The target is a cupin domain-containing protein from Bacillota: MVKRPEDMRKESIHELKGGRGTIELEHFFEEEDFCGKGRLYGISIIHPGDSIGMHRHEGEQEAYFILEGEAHYNDNGREVQLNPGDFTLCRDGESHAIANQGDTDLKYVAMIMYT

The starting nanobody, numbered sequentially along its chain: EVQLVESGGGLVQPGGSLRLSCAASGRTDSIFYEAWYRQAPGKGRELVAGIFDDDITSYADSVKGRFTISRDNAKNTLYLQMNSLRPEDTAVYYCAAFLSYSPSASYSDEEDNVYWGQGTLVTVSS

Co-folded model of the target and the binder:
Amino acid sequence: MVKRPEDMRKESIHELKGGRGTIELEHFFEEEDFCGKGRLYGISIIHPGDSIGMHRHEGEQEAYFILEGEAHYNDNGREVQLNPGDFTLCRDGESHAIANQGDTDLKYVAMIMYT
Amino acid sequence: EVQLVESGGGLVQPGGSLRLSCAASGRTDSIFYEAWYRQAPGKGRELVAGIFDDDITSYADSVKGRFTISRDNAKNTLYLQMNSLRPEDTAVYYCAAFLSYSPSASYSDEEDNVYWGQGTLVTVSS
């Protein structure tokens, strides 16, 4: 299977996890593609000033890979700036949040695997 | 359900201090993270300070060294001590509680894991 950007399913989520604004998702996988092992694999887009609020993963883990822009990332209470090419893993039982404090779109690959 | 009630807002001069309180009731045993947000006129809501269930704290750069978040678990009450207040701290301050539960298959089904108070106004003005 090959999927072009225009063929990816798009989803907008308002105030995700108590964050600000609207998060845009472009899904690579549909439910059947996960084979029961995950629930998210796609591109997340966060506009300037927008964010995903703090959340804890349970029974799963989430990885990010930064494609474009800058991220203000909270790793279990520790704040760090992320740049293109940076990778994060929020493990089962851990918490994280991500915000775009810059002036251009933040784009990253996001993946959730069940543990 | 969690109910949150803020108090302690008011009018204060620059350089002054205020202490905000947020009383939590309901299903408070599932809360893993509590936070103070603020919203200035014409601005979006921003995170000010947060505290985890293991007492790790974090602060926005604009308030570090001036504000202190704390929690009294016996009273189910979250506090924000605000010192050296500036006019730019003027905002409606909101308390938020974040609950831990099993993830849904859809992100949109997870809106019920965050609860908000009604807000308390802090005005810093000469």

All structures and effects described here are computed predictions, not measurements.

The first trial makes two binder swaps, F52->L and V114->W, and predicted binding afterwards is far weaker. In the starting design, our first baseline, F52 in CDR2 rests against target M54, N76, G77 and S95, while V114 in CDR3 meets target K17. The variant cannot be placed reliably. Leucine may cover too little surface, or tryptophan may be too bulky.

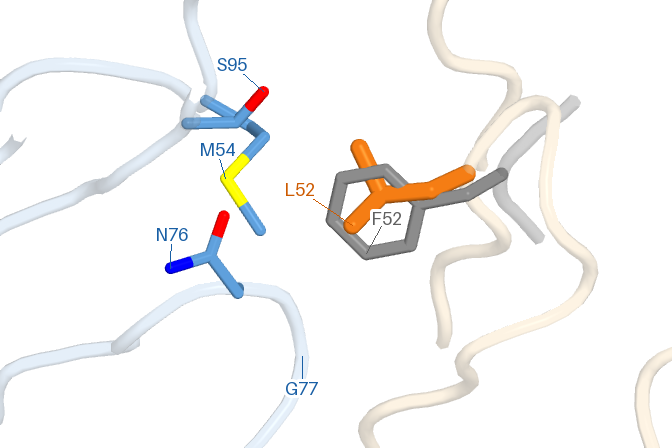
F52->L beside target M54, N76, G77 and S95, with the old side chain gray, the new one orange and target residues blue. In every panel, a dashed line is a polar contact in that particular model; the text goes by what most predictions agree on, which may be fewer bonds.

If S100->P, Y101->I and A105->R are introduced into CDR3, binding is expected to improve. P100 trades serine's hydrogen bond to target E58 for packing against target R56 and E58. Where Y101 has no lasting contact, I101 meets target K17 and H57 and forms backbone-to-backbone hydrogen bonds with R56 and E58. R105 only grazes target E31. Proline and branched isoleucine may shape the loop for this backbone pairing, though no swap is isolated. All three enter the baseline.

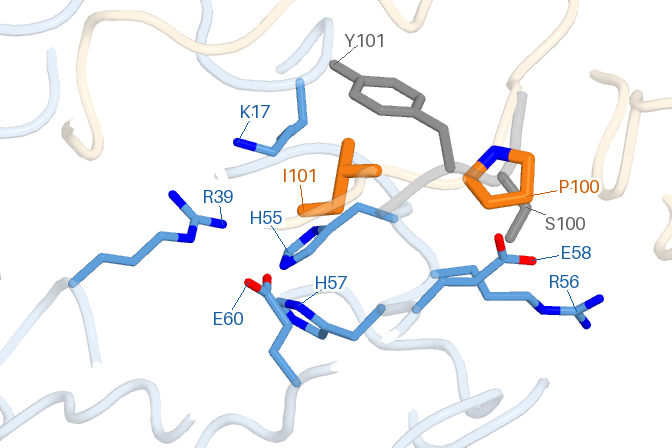
Y101->I and S100->P near target K17, R56, H57 and E58, with the old binder laid onto the new pose.

In simulations of the complex, the variant with P100->H and E110->W is predicted to bind less favorably than the baseline. H100 adds a hydrogen bond to target E58. W110, also in CDR3, exchanges salt bridges with target K17 and R39 for contact with E11, I13, L25 and L40. However, binder I101 loses its packing against target K17 and H57 and its backbone bond to R56, which may outweigh those gains. Neither swap is kept.

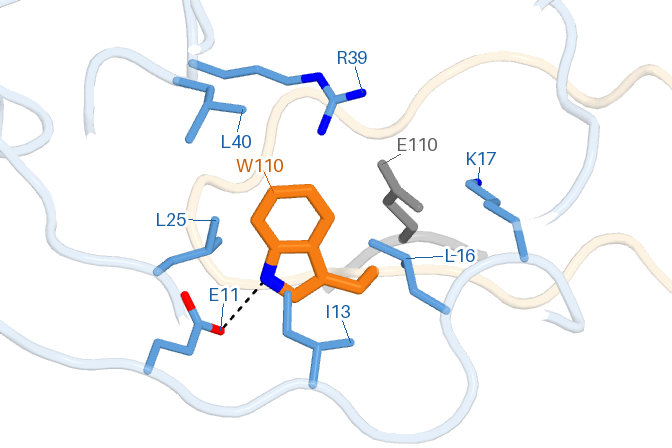
E110->W among target E11, I13, K17, L25, R39 and L40.

Together, F32->H and P100->N appear to impair predicted binding severely, so the baseline stands. F32 in CDR1 lies against target M54, H55 and R56, next to where binder P100 sits. No dependable pose emerges, but making both of these nonpolar contacts polar plausibly costs packing.

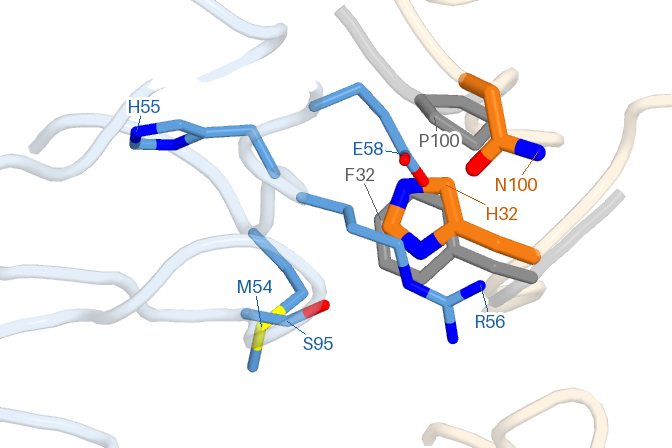
F32->H and P100->N by target M54, H55, R56 and E58.

Modelled binding after F98->G, I101->Y and S102->P is much weaker, and all three are dropped. Glycine removes the CDR3 ring that touches target M54, while tyrosine restores bulk where the loop pairs with the target backbone. Binder S102 has little contact to lose. With the pose uncertain, the cause stays open.

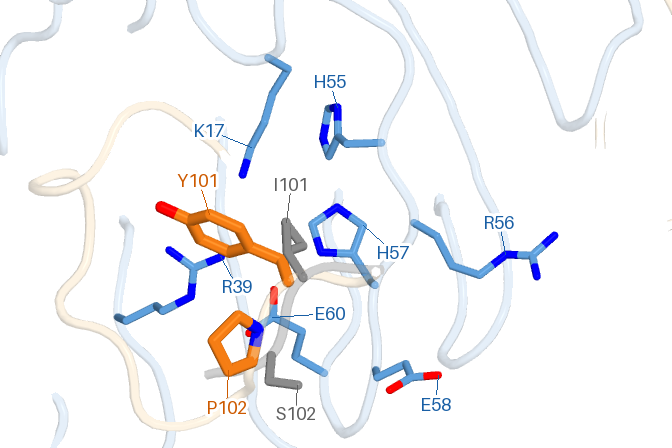
I101->Y and S102->P near target K17, R56, H57, E58 and E60.

If S58->D and N113->D go into the binder, predicted binding stays about the same. Both positions begin with only glancing contacts. D58 in CDR2 gains a hydrogen bond to target N74, and D113 in CDR3 a salt bridge to target K17. The cost of stripping water from charged groups may offset the new bonds. The baseline is unchanged.

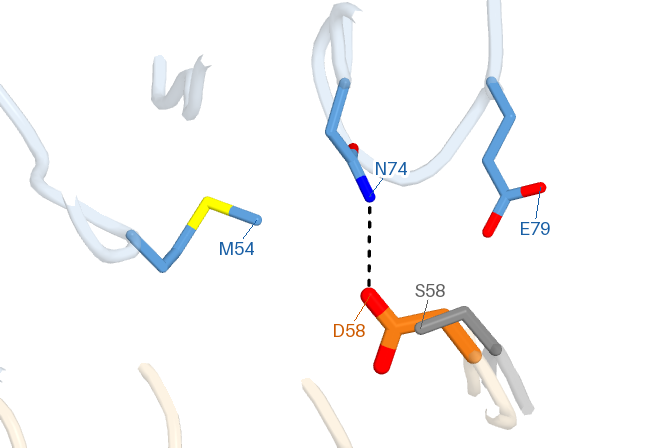
S58->D beside target M54, N74 and E79.

In simulations, the variant carrying P100->Q and S104->F is predicted to bind far less favorably than the baseline and is discarded. It replaces the proline lying against target R56 and E58, along with a serine whose backbone bonds to target Y114. There is no trustworthy pose to inspect, but a looser loop or crowding by phenylalanine could be responsible.

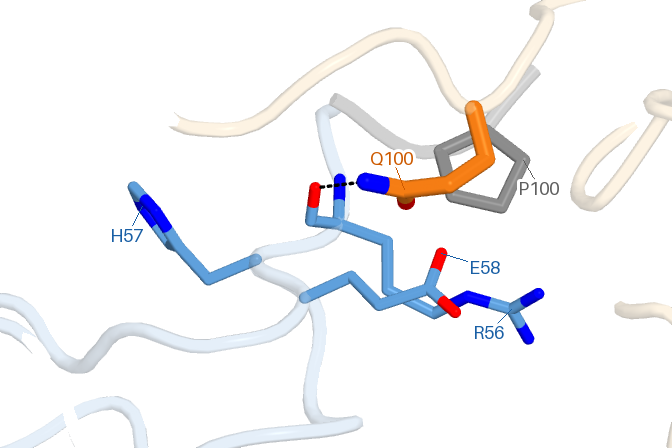
P100->Q beside target R56, H57 and E58.

The CDR2 swaps D53->Q and Y59->H appear to impair computed binding and are not retained. D53 forms a salt bridge with target R56, which neutral Q53 only brushes. H59 gives up a marginal contact with target E79, and binder F98 slips off target M54. The lost charge pair seems the likeliest cause.

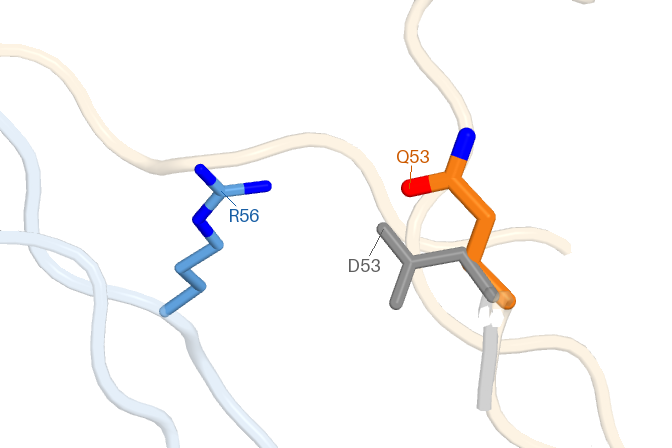
D53->Q next to target R56.

Predicted binding after E110->R and V114->P is about the same, so the baseline stays. R110 loses the salt bridges to target K17 and R39 and finds no steady partner. P114 sits against target K17 and G18, and binder N113 gains a bond to the K17 backbone. Either those salt bridges matter little or the gains compensate.

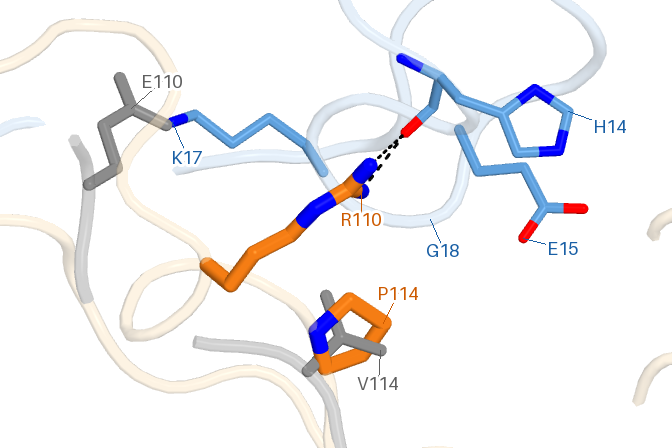
E110->R and V114->P near target E15, K17 and G18, with the old binder superposed on the new pose.

If E110->W and N113->D are introduced together, binding is predicted to improve, and both join the baseline. W110 leaves the salt bridges behind and settles on target I13, while D113 takes over the pairing with target K17. Binder Y107 loses contact with target I13, L16 and I112. Neither swap brings a gain with its earlier partner, so they may complement each other, one covering nonpolar surface and the other replacing the lost charge.

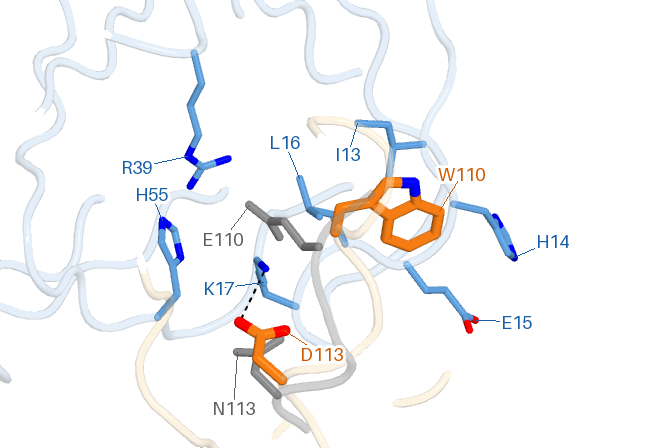
E110->W and N113->D around target I13, L16, K17 and R39.

In the simulated complex, the variant with E34->M and S102->P is predicted to bind more favorably than the baseline and replaces it. Position 34 in CDR1 has no steady target contact before or after, and position 102 only skims target E58. Binder I101 and P103 even shed some contacts, so the contacts don't explain the gain. A stiffer CDR3 is one possibility.

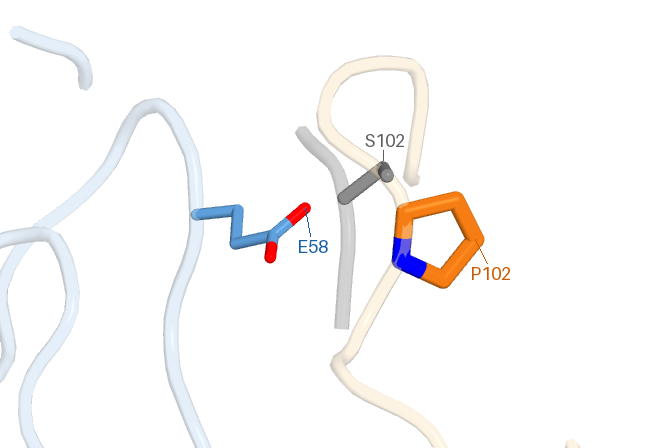
S102->P beside target E58.

I56->Q with I101->K appears to impair modelled binding, and neither is kept. In CDR2, Q56 exchanges packing on target G77 for a hydrogen bond to the N76 backbone. K101 loses isoleucine's contacts with target K17 and H55 and its backbone bond to R56. Lysine is probably a poor match between the target's positively charged K17 and R56.

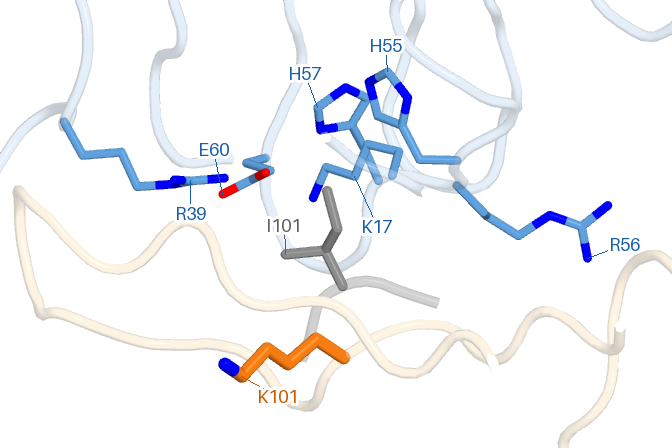
I101->K among target K17, H55, R56 and H57.

Computed binding after I56->N and E111->K is weaker, leaving the baseline in place. N56 hardly reaches target G77, and binder F52 and F98 lose contact with target N76 and M54, respectively. K111 in CDR3 keeps the backbone bond to target K17. Both polar replacements of I56 occur in losing variants, suggesting that its packing matters, although the charge reversal could also contribute here.

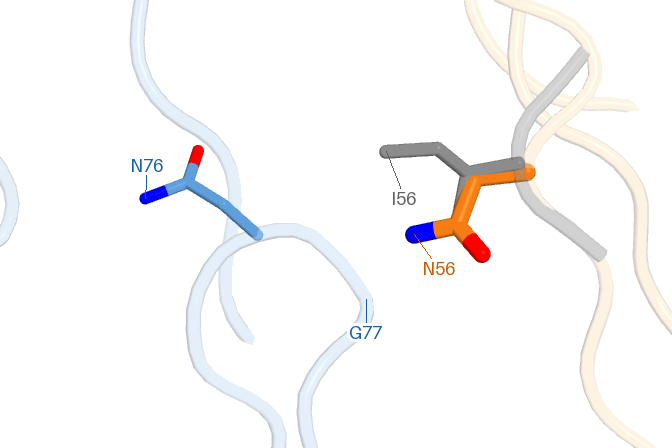
I56->N next to target N76 and G77.

If F32->P and D109->P are introduced, binding is expected to weaken sharply, so both are rejected. F32 now covers target M54, H55, R56 and S95, whereas D109 in CDR3 merely grazes target R39. The variant has no convincing pose. Losing the aromatic ring is a likely cause, though either proline could distort its loop.

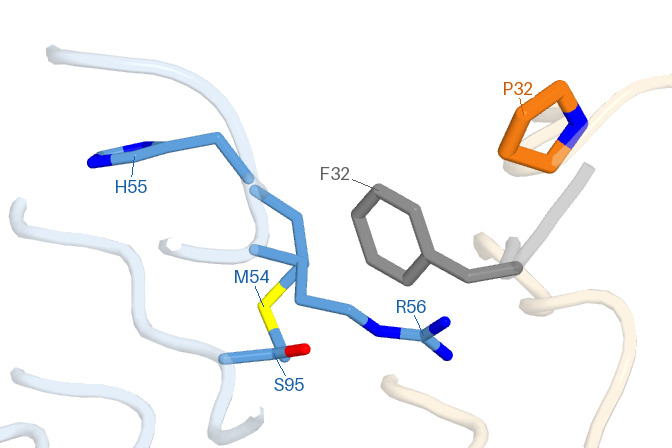
F32->P by target M54, H55, R56 and S95.

In simulations, the variant combining F32->L, Y107->R and D112->K is predicted to bind far less favorably and is set aside. In the baseline's CDR3, Y107 nestles against target E30, E31, F34 and R39, hydrogen bonding to R9, E30 and the F29 backbone. Binder D112 bonds to the backbone of target K17. The variant's placement is uncertain, but removing two rings and adding positive charge near basic target residues could both hurt.

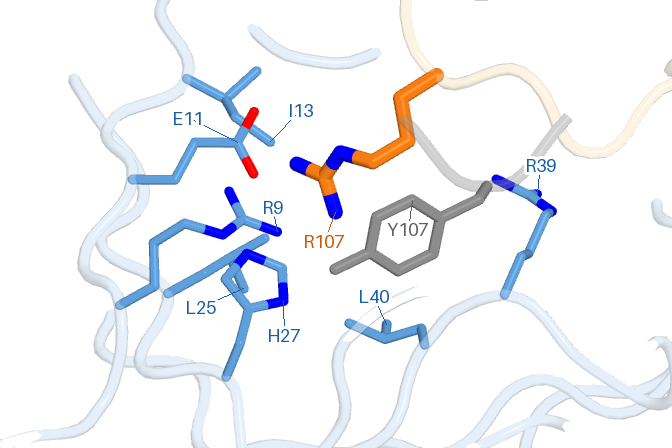
Y107->R near target R9, E11, H27 and R39, with the variant laid onto the earlier design's pose.

Y33->F, D53->E and Y107->K together appear to impair predicted binding greatly, and the baseline holds. F33 in CDR1 still touches target M54, and E53 preserves the salt bridge to target R56. K107, however, retains none of tyrosine's contacts, which makes it the main suspect: a flexible lysine cannot mimic a flat ring tipped with a hydroxyl.

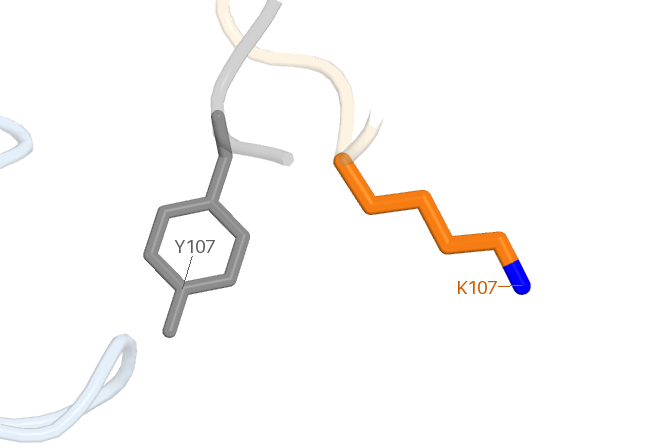
Y107->K, with the old binder laid onto the new pose and no target residue close enough to draw.

Predicted binding after S58->D and S104->G is stronger, and both are kept. D58 replaces a faint contact with target E79 with a hydrogen bond to target N74. Binder position 104 has no steady contact either way. The same N74 bond forms in the earlier neutral trial, so glycine's backbone freedom or the changed baseline may matter too.

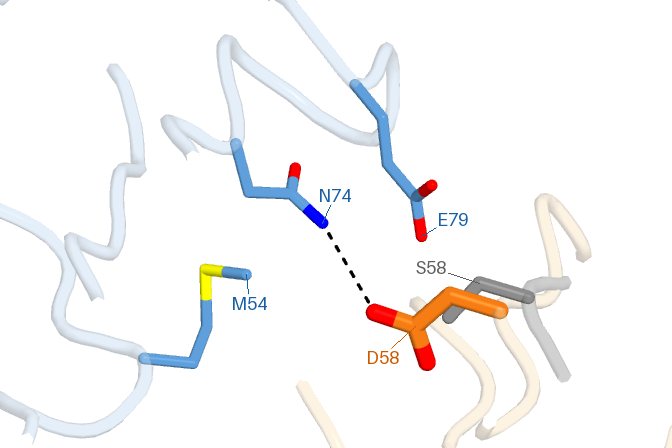
S58->D near target M54, N74 and E79.

That variant is the best overall, carrying E34->M, S58->D, S100->P, Y101->I, S102->P, S104->G, A105->R, E110->W and N113->D. It has a confidently modelled interface and is predicted to bind far better than the start: EVQLVESGGGLVQPGGSLRLSCAASGRTDSIFYMAWYRQAPGKGRELVAGIFDDDITDYADSVKGRFTISRDNAKNTLYLQMNSLRPEDTAVYYCAAFLPIPPGRSYSDWEDDVYWGQGTLVTVSS

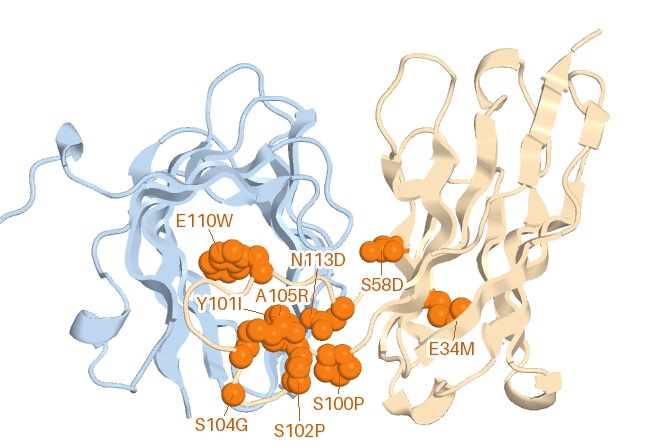
The whole final complex, with the target pale blue, the binder pale orange and side chains that differ from the start as orange spheres.

For this target, the predictions favor aromatic binder residues at 32, 33, 52 and 98 around target M54, an acid at 53 facing target R56, and nonpolar I56 against target G77. In CDR3, they favor P100 and I101, where the loop pairs with the backbone of target R56 and E58. They also favor Y107 for its packing and hydrogen bonds, W110 over target I13, L25 and L40, and an acid at 113 for target K17. Binder M34, D58, P102, G104 and R105 accompany gains, but their roles are less clear.

The predictions argue against removing the rings at 32, 52, 98 or 107, putting polar residues in place of I56 or P100, and placing positive charge at 101 or 107. Since every trial combines swaps, these preferences are inferences.